# Fitting a nanobody to a YchJ-like protein from Microbulbifer

A surface that mixes aromatic rings, acidic side chains and exposed strand backbone poses a chemical problem: a binder must cover the nonpolar patches without stripping water from polar groups that it cannot pair. The site studied here, on a YchJ-like middle NTF2-like domain-containing protein from Microbulbifer, had all three features.

Target sequence, possibly one domain of the protein: MSQLCHCCSGKPFAHCCGLYLSGQAYPNTAEALMRSRFSAYVTGNLPYLRKSWHPDTCPDLSADDLNTDWCRLEVVKSKQGLKKSVVEFTAWFRNGDGSGESALHEISLFKLYKKRWVYVEPLSDWP

Starting nanobody: EVQLVESGGGLVKPGGSLRLSCAASGFTFAPAYMAWFRQAPGKEREFVSAISWGRVTKYADSVKGRFTISRDNAKNSLYLQMNSLRAEDTAVYYCAADLLGTDGLSFDYWGQGTLVTVSS

Predicted structure:
């Protein structure tokens, strides 16, 4: 049985985010991009995070930004537009003190940039 | 116990600069949404700047181009670089954290604040 994808899609990694992280393909939807970016955080793939980030909002990332022990993802809702898309998700991480898991919730804006979907920024409200 | 401790406030002349720091403890810092707020005497607390767990930043219009928020996840620290300071920036500055994974603008934990005075 092959490894399941880190993004919790239920698909094998090689047939899910593995395609994107390896460079065999690039995500065609914001949801697929968001899932692949989660997997990039899990696997420490800085180049993929930078490549999939809108250049206007991309921070100066370092290895220290990838130390969170992400363990689960749930996509709550998504709206795929022609040039703007929104994905709402909950992500869980294991606390460093052994106290269990905590959740992060985000509504994320994605835009089409040079024919690729890229992450832009968190939103306060569903648009 | 969650603790947020601000430092770096002081008296500065108009046009000057200050760098505020906030040392965080008692929680997992890297995934937290962090922010600076300020409160001038007799006024309501107002938003200054925020930085997401992914380092995406937001600024109040009144500080854009003058203030820069940053974080150092290895040191569990949040910073605010304040340049081109004006009298209207005089306030107590508060570090705030969203630890419950809400929408990134509901801040449940607050520091005690550090005073910034901009005066001739």
């Amino acid at each position: 049985m092959s490894q399941l994808c880190h993004c919790c899609s239920g698909k094998p990694f090689a047939h899910c985010c593995g395609l994107y992280l390896s460079g065999q393909a690039y995500p065609n939807t914001a949801e697929a991009l968001m899932r692949s970016r989660f997997s990039a955080y899990v696997t420490g793939n800085l180049p993929y995070l930078r490549k999939s980030w809108h250049p206007d909002t991309c921070p100066d990332l370092s290895a220290d930004d990838l130390n969170t022990d992400w363990c689960r993802l749930e996509v709550v809702k998504s709206k795929q537009g022609l040039k703007k898309s929104v994905v709402e998700f909950t992500a869980w991480f294991r606390n460093g003190d052994g106290s269990g898991e905590s959740a992060l919730h985000e509504i994320s804006l994605f835009k089409l940039y040079k024919k690729r979907w890229v992450y832009v920024e968190p939103l306060s409200d569903w648009p | 116990e969650v603790q947020l401790v601000e430092s770096g406030g002081g008296l500065v002349k108009p046009g000057g600069s200050l760098r505020l720091s906030c040392a965080a403890s008692g929680f997992t810092f890297a995934p937290a949404y962090m922010a600076w707020f300020r409160q001038a005497p007799g006024k309501e607390r107002e938003f200054v700047s925020a930085i997401s767990w992914g380092r995406v930043t937001k600024y109040a219009d009144s500080v854009k181009g003058r203030f820069t928020i940053s974080r150092d996840n290895a040191k569990n620290s949040l910073y605010l670089q304040m340049n081109s300071l004006r009298a209207e920036d005089t306030a107590v500055y508060y570090c705030a954290a969203d630890l419950l994974g809400t929408d990134g603008l509901s801040f449940d934990y607050w520091g005690q604040g550090t005073l910034v005075t901009v005066s001739s």

All structures and binding effects were computed with a model, and none was measured. Residues are numbered sequentially along each chain, not by an antibody scheme.

At the start, the binder's CDR1 loop lay against target W70 and F93, CDR2 reached target Y41, D65 and P122, and CDR3 paired with the backbone of target H105. Each mutant was made from, and compared with, the parent sequence, meaning the best design up to that point.

## 1. T102F

The CDR3 swap T102F was predicted to bind more weakly. Threonine had only grazed target H105, whereas phenylalanine rested against target P122. Aromatic rings often sit well on proline, but here the cost of accommodating the ring may have outweighed the contact. The swap was dropped.

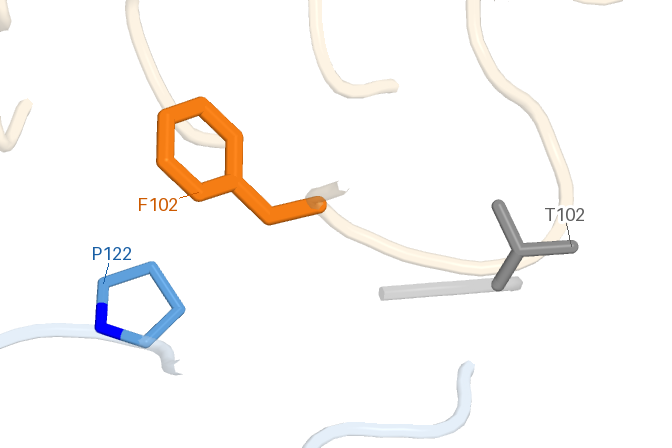
T102F near target P122, with the old binder laid onto the new pose, the old side chain in gray, the new one in orange and the target in blue. These views use one predicted model apiece and draw its polar contacts as dashes; a bond that most other predictions lack is treated as absent in the text.

## 2. A30G+G101D

By the model, A30G+G101D was far less likely to bind. Binder A30 had brushed target T68, and binder G101 had shared a backbone hydrogen bond with target H105. The mutant could not be placed reliably. Aspartate may have crowded that close backbone pairing, although the two swaps were not separated.

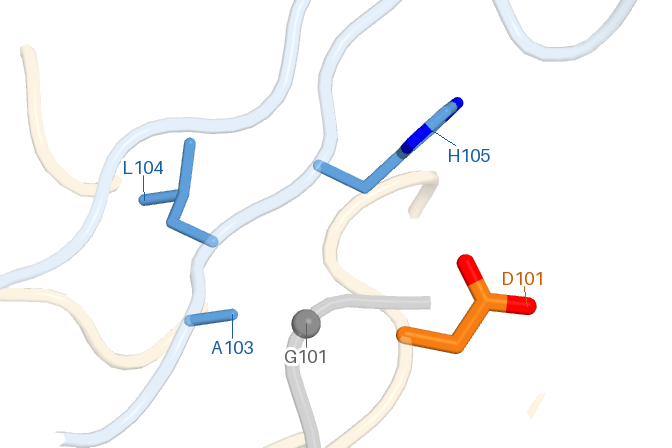
G101D beside target A103, L104 and H105.

## 3. V56I+L105F

V56I+L105F was predicted to be deleterious. In the parent sequence, V56 of CDR2 nestled among target W53, E121 and P122, while L105 of CDR3 met target S124. Both swaps added nonpolar bulk, so crowding was plausible, but the mutant's position was too uncertain to show it.

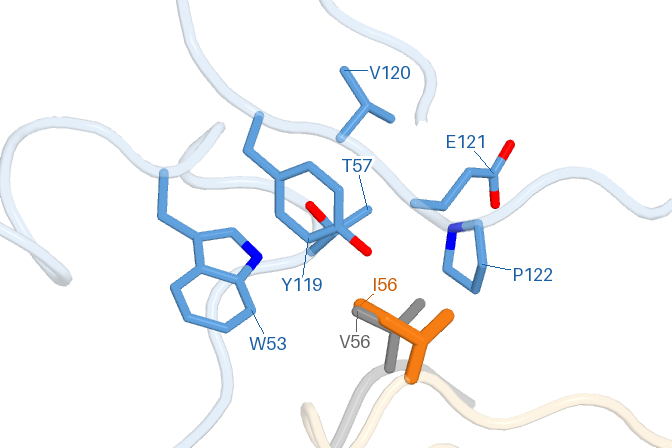
V56I among target W53, E121 and P122.

## 4. R55Y+T102L

The mutant R55Y+T102L was predicted to bind far worse. Binder R55 had lain against target P59 and formed a salt bridge with target D65, while binder T102 had made little contact. Tyrosine removed the charge and leucine added bulk, but without a dependable modelled complex, neither could be singled out.

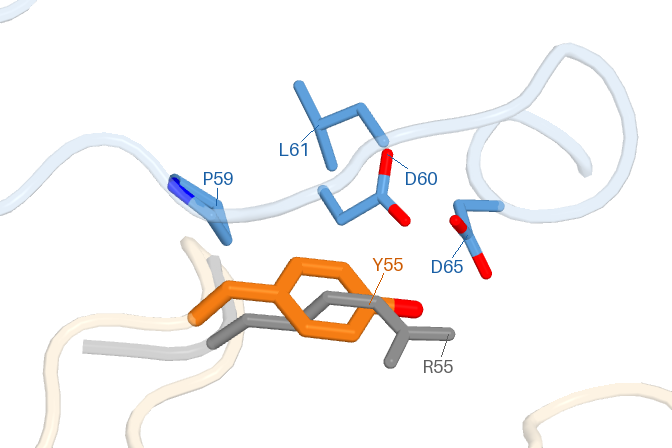
R55Y near target P59, D60, L61 and D65.

## 5. Y33H+R55A

Weaker binding was predicted for Y33H+R55A, leaving the parent sequence unchanged. Y33 of CDR1 had touched target L104 and P122 and hydrogen-bonded to target E106. Histidine offered a shorter reach, and alanine could not keep the salt bridge to target D65. No trustworthy arrangement emerged to show which difference mattered.

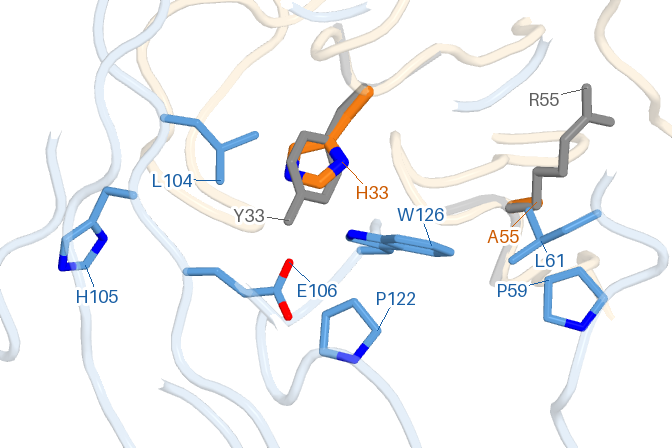
Y33H+R55A with target P59, L104, E106 and P122.

## 6. D98K

D98K was predicted to bind far more tightly and was carried forward. The CDR3 aspartate had made no lasting contact, whereas lysine reached target D125, and binder V56 gained contact with target W126. No salt bridge was identified, but replacing a negative charge with a positive one probably suited the target's acidic C-terminal tail.

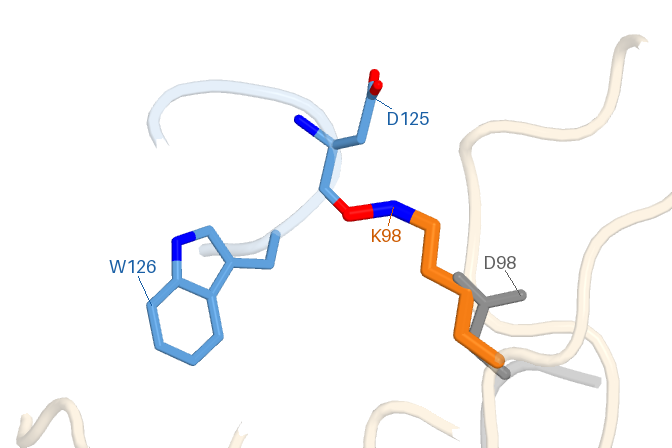
D98K beside target D125 and W126.

## 7. V56T+L100K

Adding V56T+L100K made binding less likely, by the model. Binder T56 kept valine's contacts with target P122 and W126 but lost those with target W53 and E121. Binder K100 paired its backbone with target A103, which leucine had only skimmed. Elsewhere, binder T28 lost its hydrogen bond to target N95. The losses apparently outweighed the gains, and both swaps were discarded.

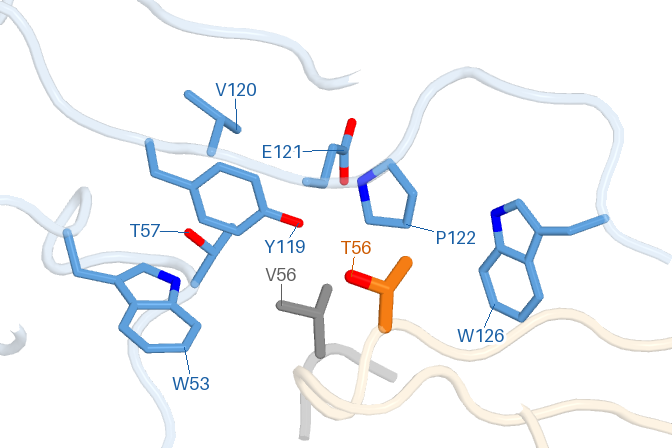
V56T among target W53, E121, P122 and W126.

## 8. G54Y+L99I

G54Y+L99I was predicted to be strongly deleterious. G54 of CDR2 had sat just within reach of target Y41, W53, P59 and L61, and binder L99 had lightly touched target A103. The mutant found no convincing placement. Tyrosine may have needed more room than the glycine site offered, though L99I could also have contributed.

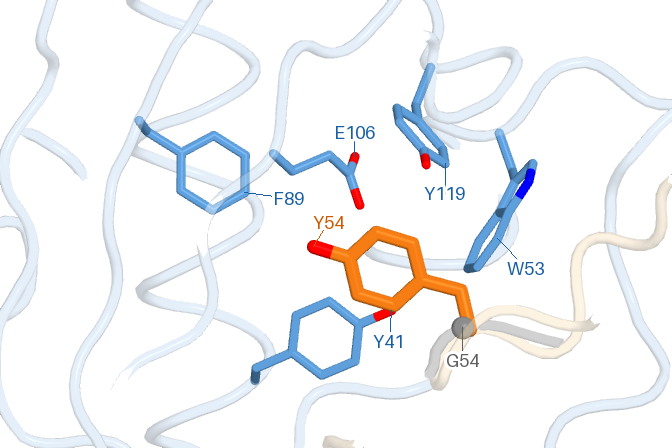
G54Y near target Y41, W53, E106 and Y119.

## 9. T28I

The single swap T28I was predicted to bind worse. This CDR1 threonine had leaned on target F93 while hydrogen-bonding to target N95. Isoleucine touched both but had no hydroxyl to offer, and the bond between binder N73 and target D65 also disappeared. Losing these polar contacts probably explained the decline.

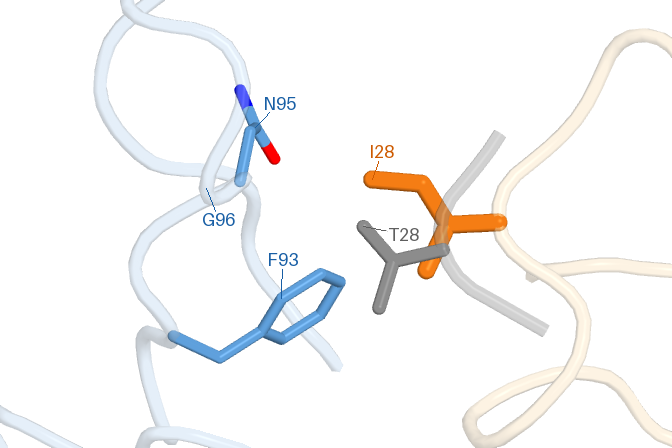
T28I beside target F93, N95 and G96.

## 10. R55A

On its own, R55A was predicted to be neutral and was not retained. Alanine kept the contact with target P59 but gave up the salt bridge to target D65, while binder A74 met target D64. The bridge therefore seemed dispensable, as solvent-exposed ion pairs often are. This pointed toward Y33H, or the combination, as the difficulty in mutant 5, although the parent sequence had since changed.

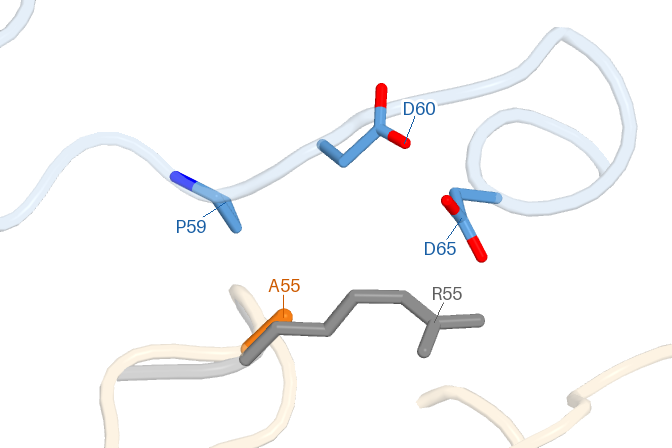
R55A near target P59, D60 and D65.

## 11. A30Y+V56L

Much weaker binding was predicted for A30Y+V56L. Binder A30 had scarcely reached target T68, whereas binder V56 had fitted against target W53, E121, P122 and W126. Either larger side chain might have upset the fit, but the modelled complex was too uncertain to tell.

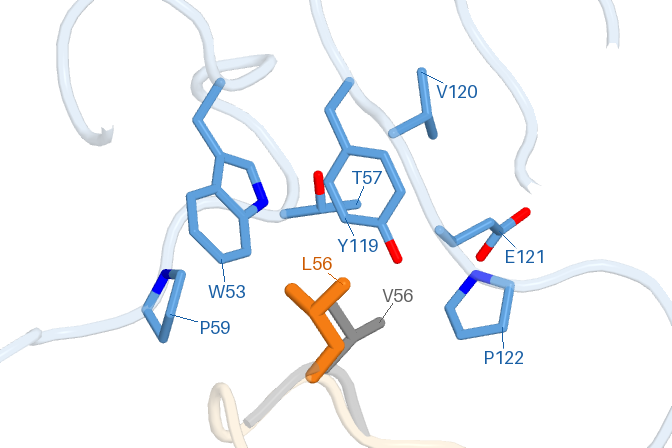
V56L near target W53, E121 and P122, with the mutant laid onto the earlier design's pose.

## 12. L100Y+T102A

L100Y+T102A was predicted to be beneficial, and both swaps joined D98K in the parent sequence. Leucine had merely grazed target A103 and L104. Tyrosine lay along target A103, L104, H105 and D125, pairing its backbone with A103 and hydrogen-bonding to D125. Binder A102 made a backbone hydrogen bond to target W92, where threonine had held no steady contact. Target P127 also shifted toward binder Y33, A35 and K98. A broad ring with a small residue nearby probably seated CDR3 along the strand, though the gain belonged to the pair.

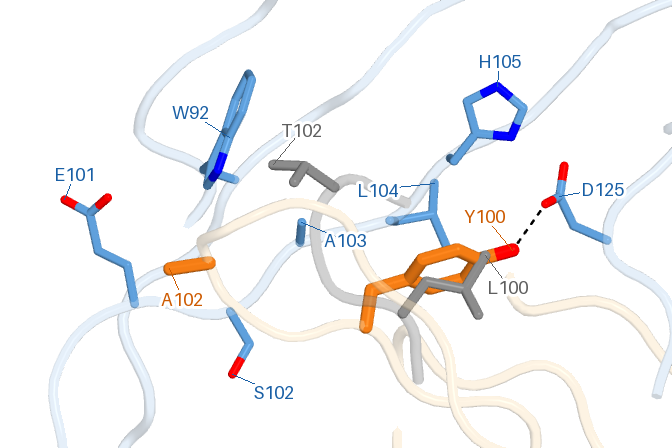
L100Y+T102A with target W92, A103, L104, H105 and D125.

## 13. Y33S

By the model, Y33S was about as likely to bind as the parent sequence, which was kept. Tyrosine had contacted target L104, P122 and the tail from D125 to P127, and had hydrogen-bonded to target E106. Serine only brushed the tail. Binder Y100 meanwhile exchanged its backbone bond with target A103 for one with target S102. The contacts did not explain why so large a loss was tolerated.

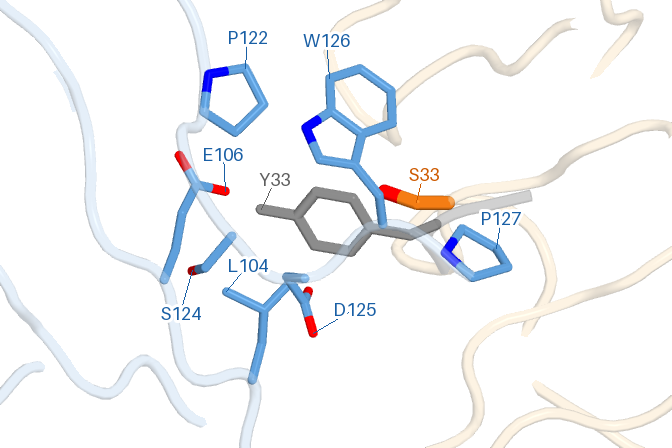
Y33S among target L104, E106, P122, D125 and P127.

## 14. I51L+Y100W

I51L+Y100W was predicted to bind about equally well and was not adopted. Either residue at binder position 51 hardly reached target W126. Tryptophan covered the same target residues as tyrosine, plus F93, but lacked the hydrogen bond to D125. Backbone pairing with target A103 passed to binder G101, and binder A102 lost its bond to target W92. Aromatic coverage seemed to matter more than any one hydrogen bond.

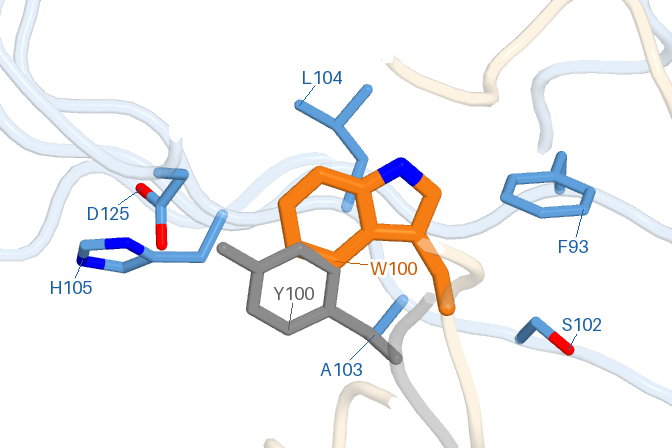
Y100W beside target F93, A103, L104, H105 and D125.

## 15. Y100D

The swap Y100D was predicted to be deleterious. Aspartate preserved the backbone pairing with target A103 and bonded to the backbone of target H105, but no longer covered target L104 or D125. Binder Y33 and A35 also lost target P127. The missing ring, together with a negative charge near target D125, was the likely cause.

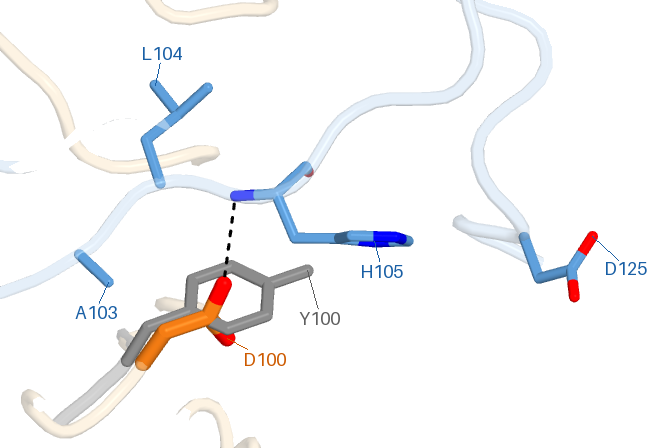
Y100D near target A103, L104, H105 and D125.

## 16. P31L

With P31L, the nanobody was predicted to bind far more weakly. The CDR1 proline had fitted against target T68, W70 and F93. Leucine kept these neighbors and added target L104, yet binder T28 lost its bond to target N95, and binder Y33 lost target L104 and D125. Proline's compact, rigid ring probably held the loop in a shape that leucine could not maintain.

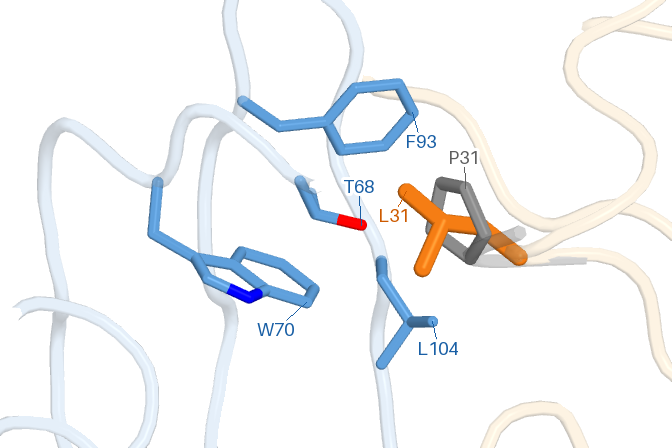
P31L among target T68, W70, F93 and L104.

## 17. G54W

G54W left the nanobody far less likely to bind, by the model. Where glycine had made only glancing contacts, tryptophan pressed against target Y41, W53 and Y119. Binder Y33 lost target P122, D125 and P127, while target W126 met binder A35 and F37. The large ring appeared to gain its contacts by rearranging the surrounding interface.

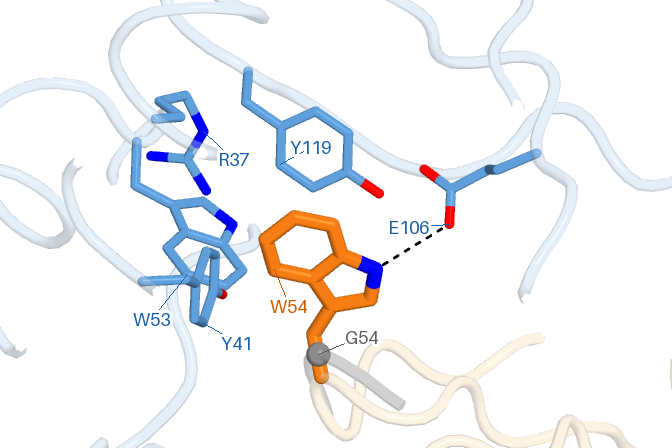
G54W near target Y41, W53, E106 and Y119.

## 18. G54I

G54I was predicted to bind worse and was set aside. Isoleucine engaged target W53 and Y119 more closely than glycine had, but binder Y33 lost target W126 and P127, and binder A35 lost P127 too. The penalty was milder than with tryptophan, consistent with limited space at this position.

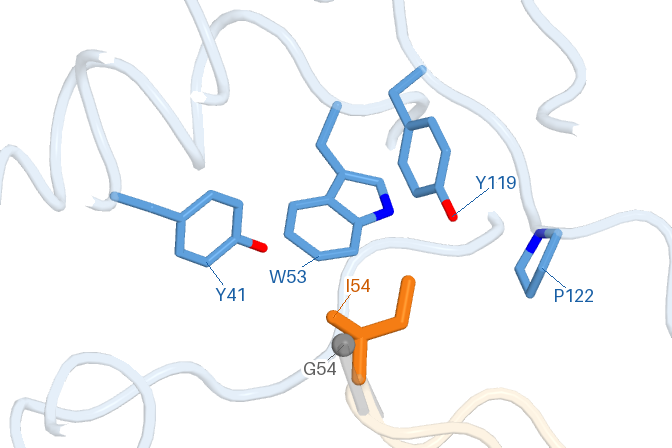
G54I beside target Y41, W53, Y119 and P122.

## What the predictions favored

The best design was D98K+L100Y+T102A, predicted to bind far more tightly than the starting nanobody.

Final sequence: EVQLVESGGGLVKPGGSLRLSCAASGFTFAPAYMAWFRQAPGKEREFVSAISWGRVTKYADSVKGRFTISRDNAKNSLYLQMNSLRAEDTAVYYCAAKLYGADGLSFDYWGQGTLVTVSS

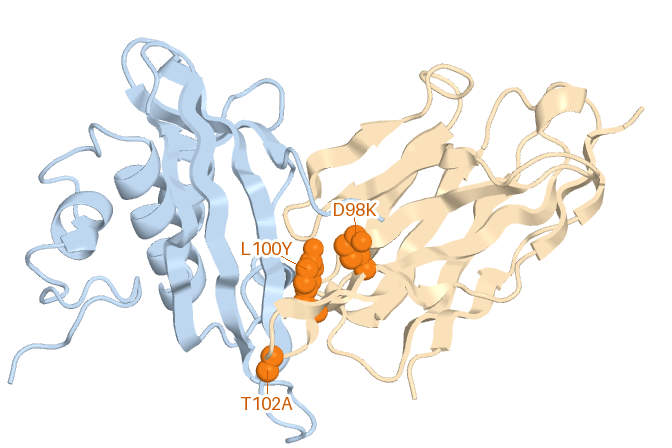
The whole final complex, with the target in pale blue, the binder in pale orange and the side chains changed by D98K+L100Y+T102A as orange spheres.

In CDR3, the predictions favored lysine at binder position 98, facing target D125, and an aromatic residue at 100, covering target A103 to H105. Small residues seemed to suit binder positions 101 and 102. In CDR1, the preferred residues were threonine at 28, bonding to target N95, and proline at 31, against target W70 and F93.

In CDR2, the predictions favored glycine at 54 and retaining valine at 56, although that valine was only ever replaced alongside another swap. Binder W53 contacted target Y41, W70, L104 and E106, but its importance went untested. Binder Y33 and R55 could each be shortened with little predicted effect, despite their prominent contacts.

The changes to avoid were added bulk at binder positions 31, 54 and 102, loss of the hydroxyl at 28, and acidic side chains at 98 and 100, beside the target's acidic tail.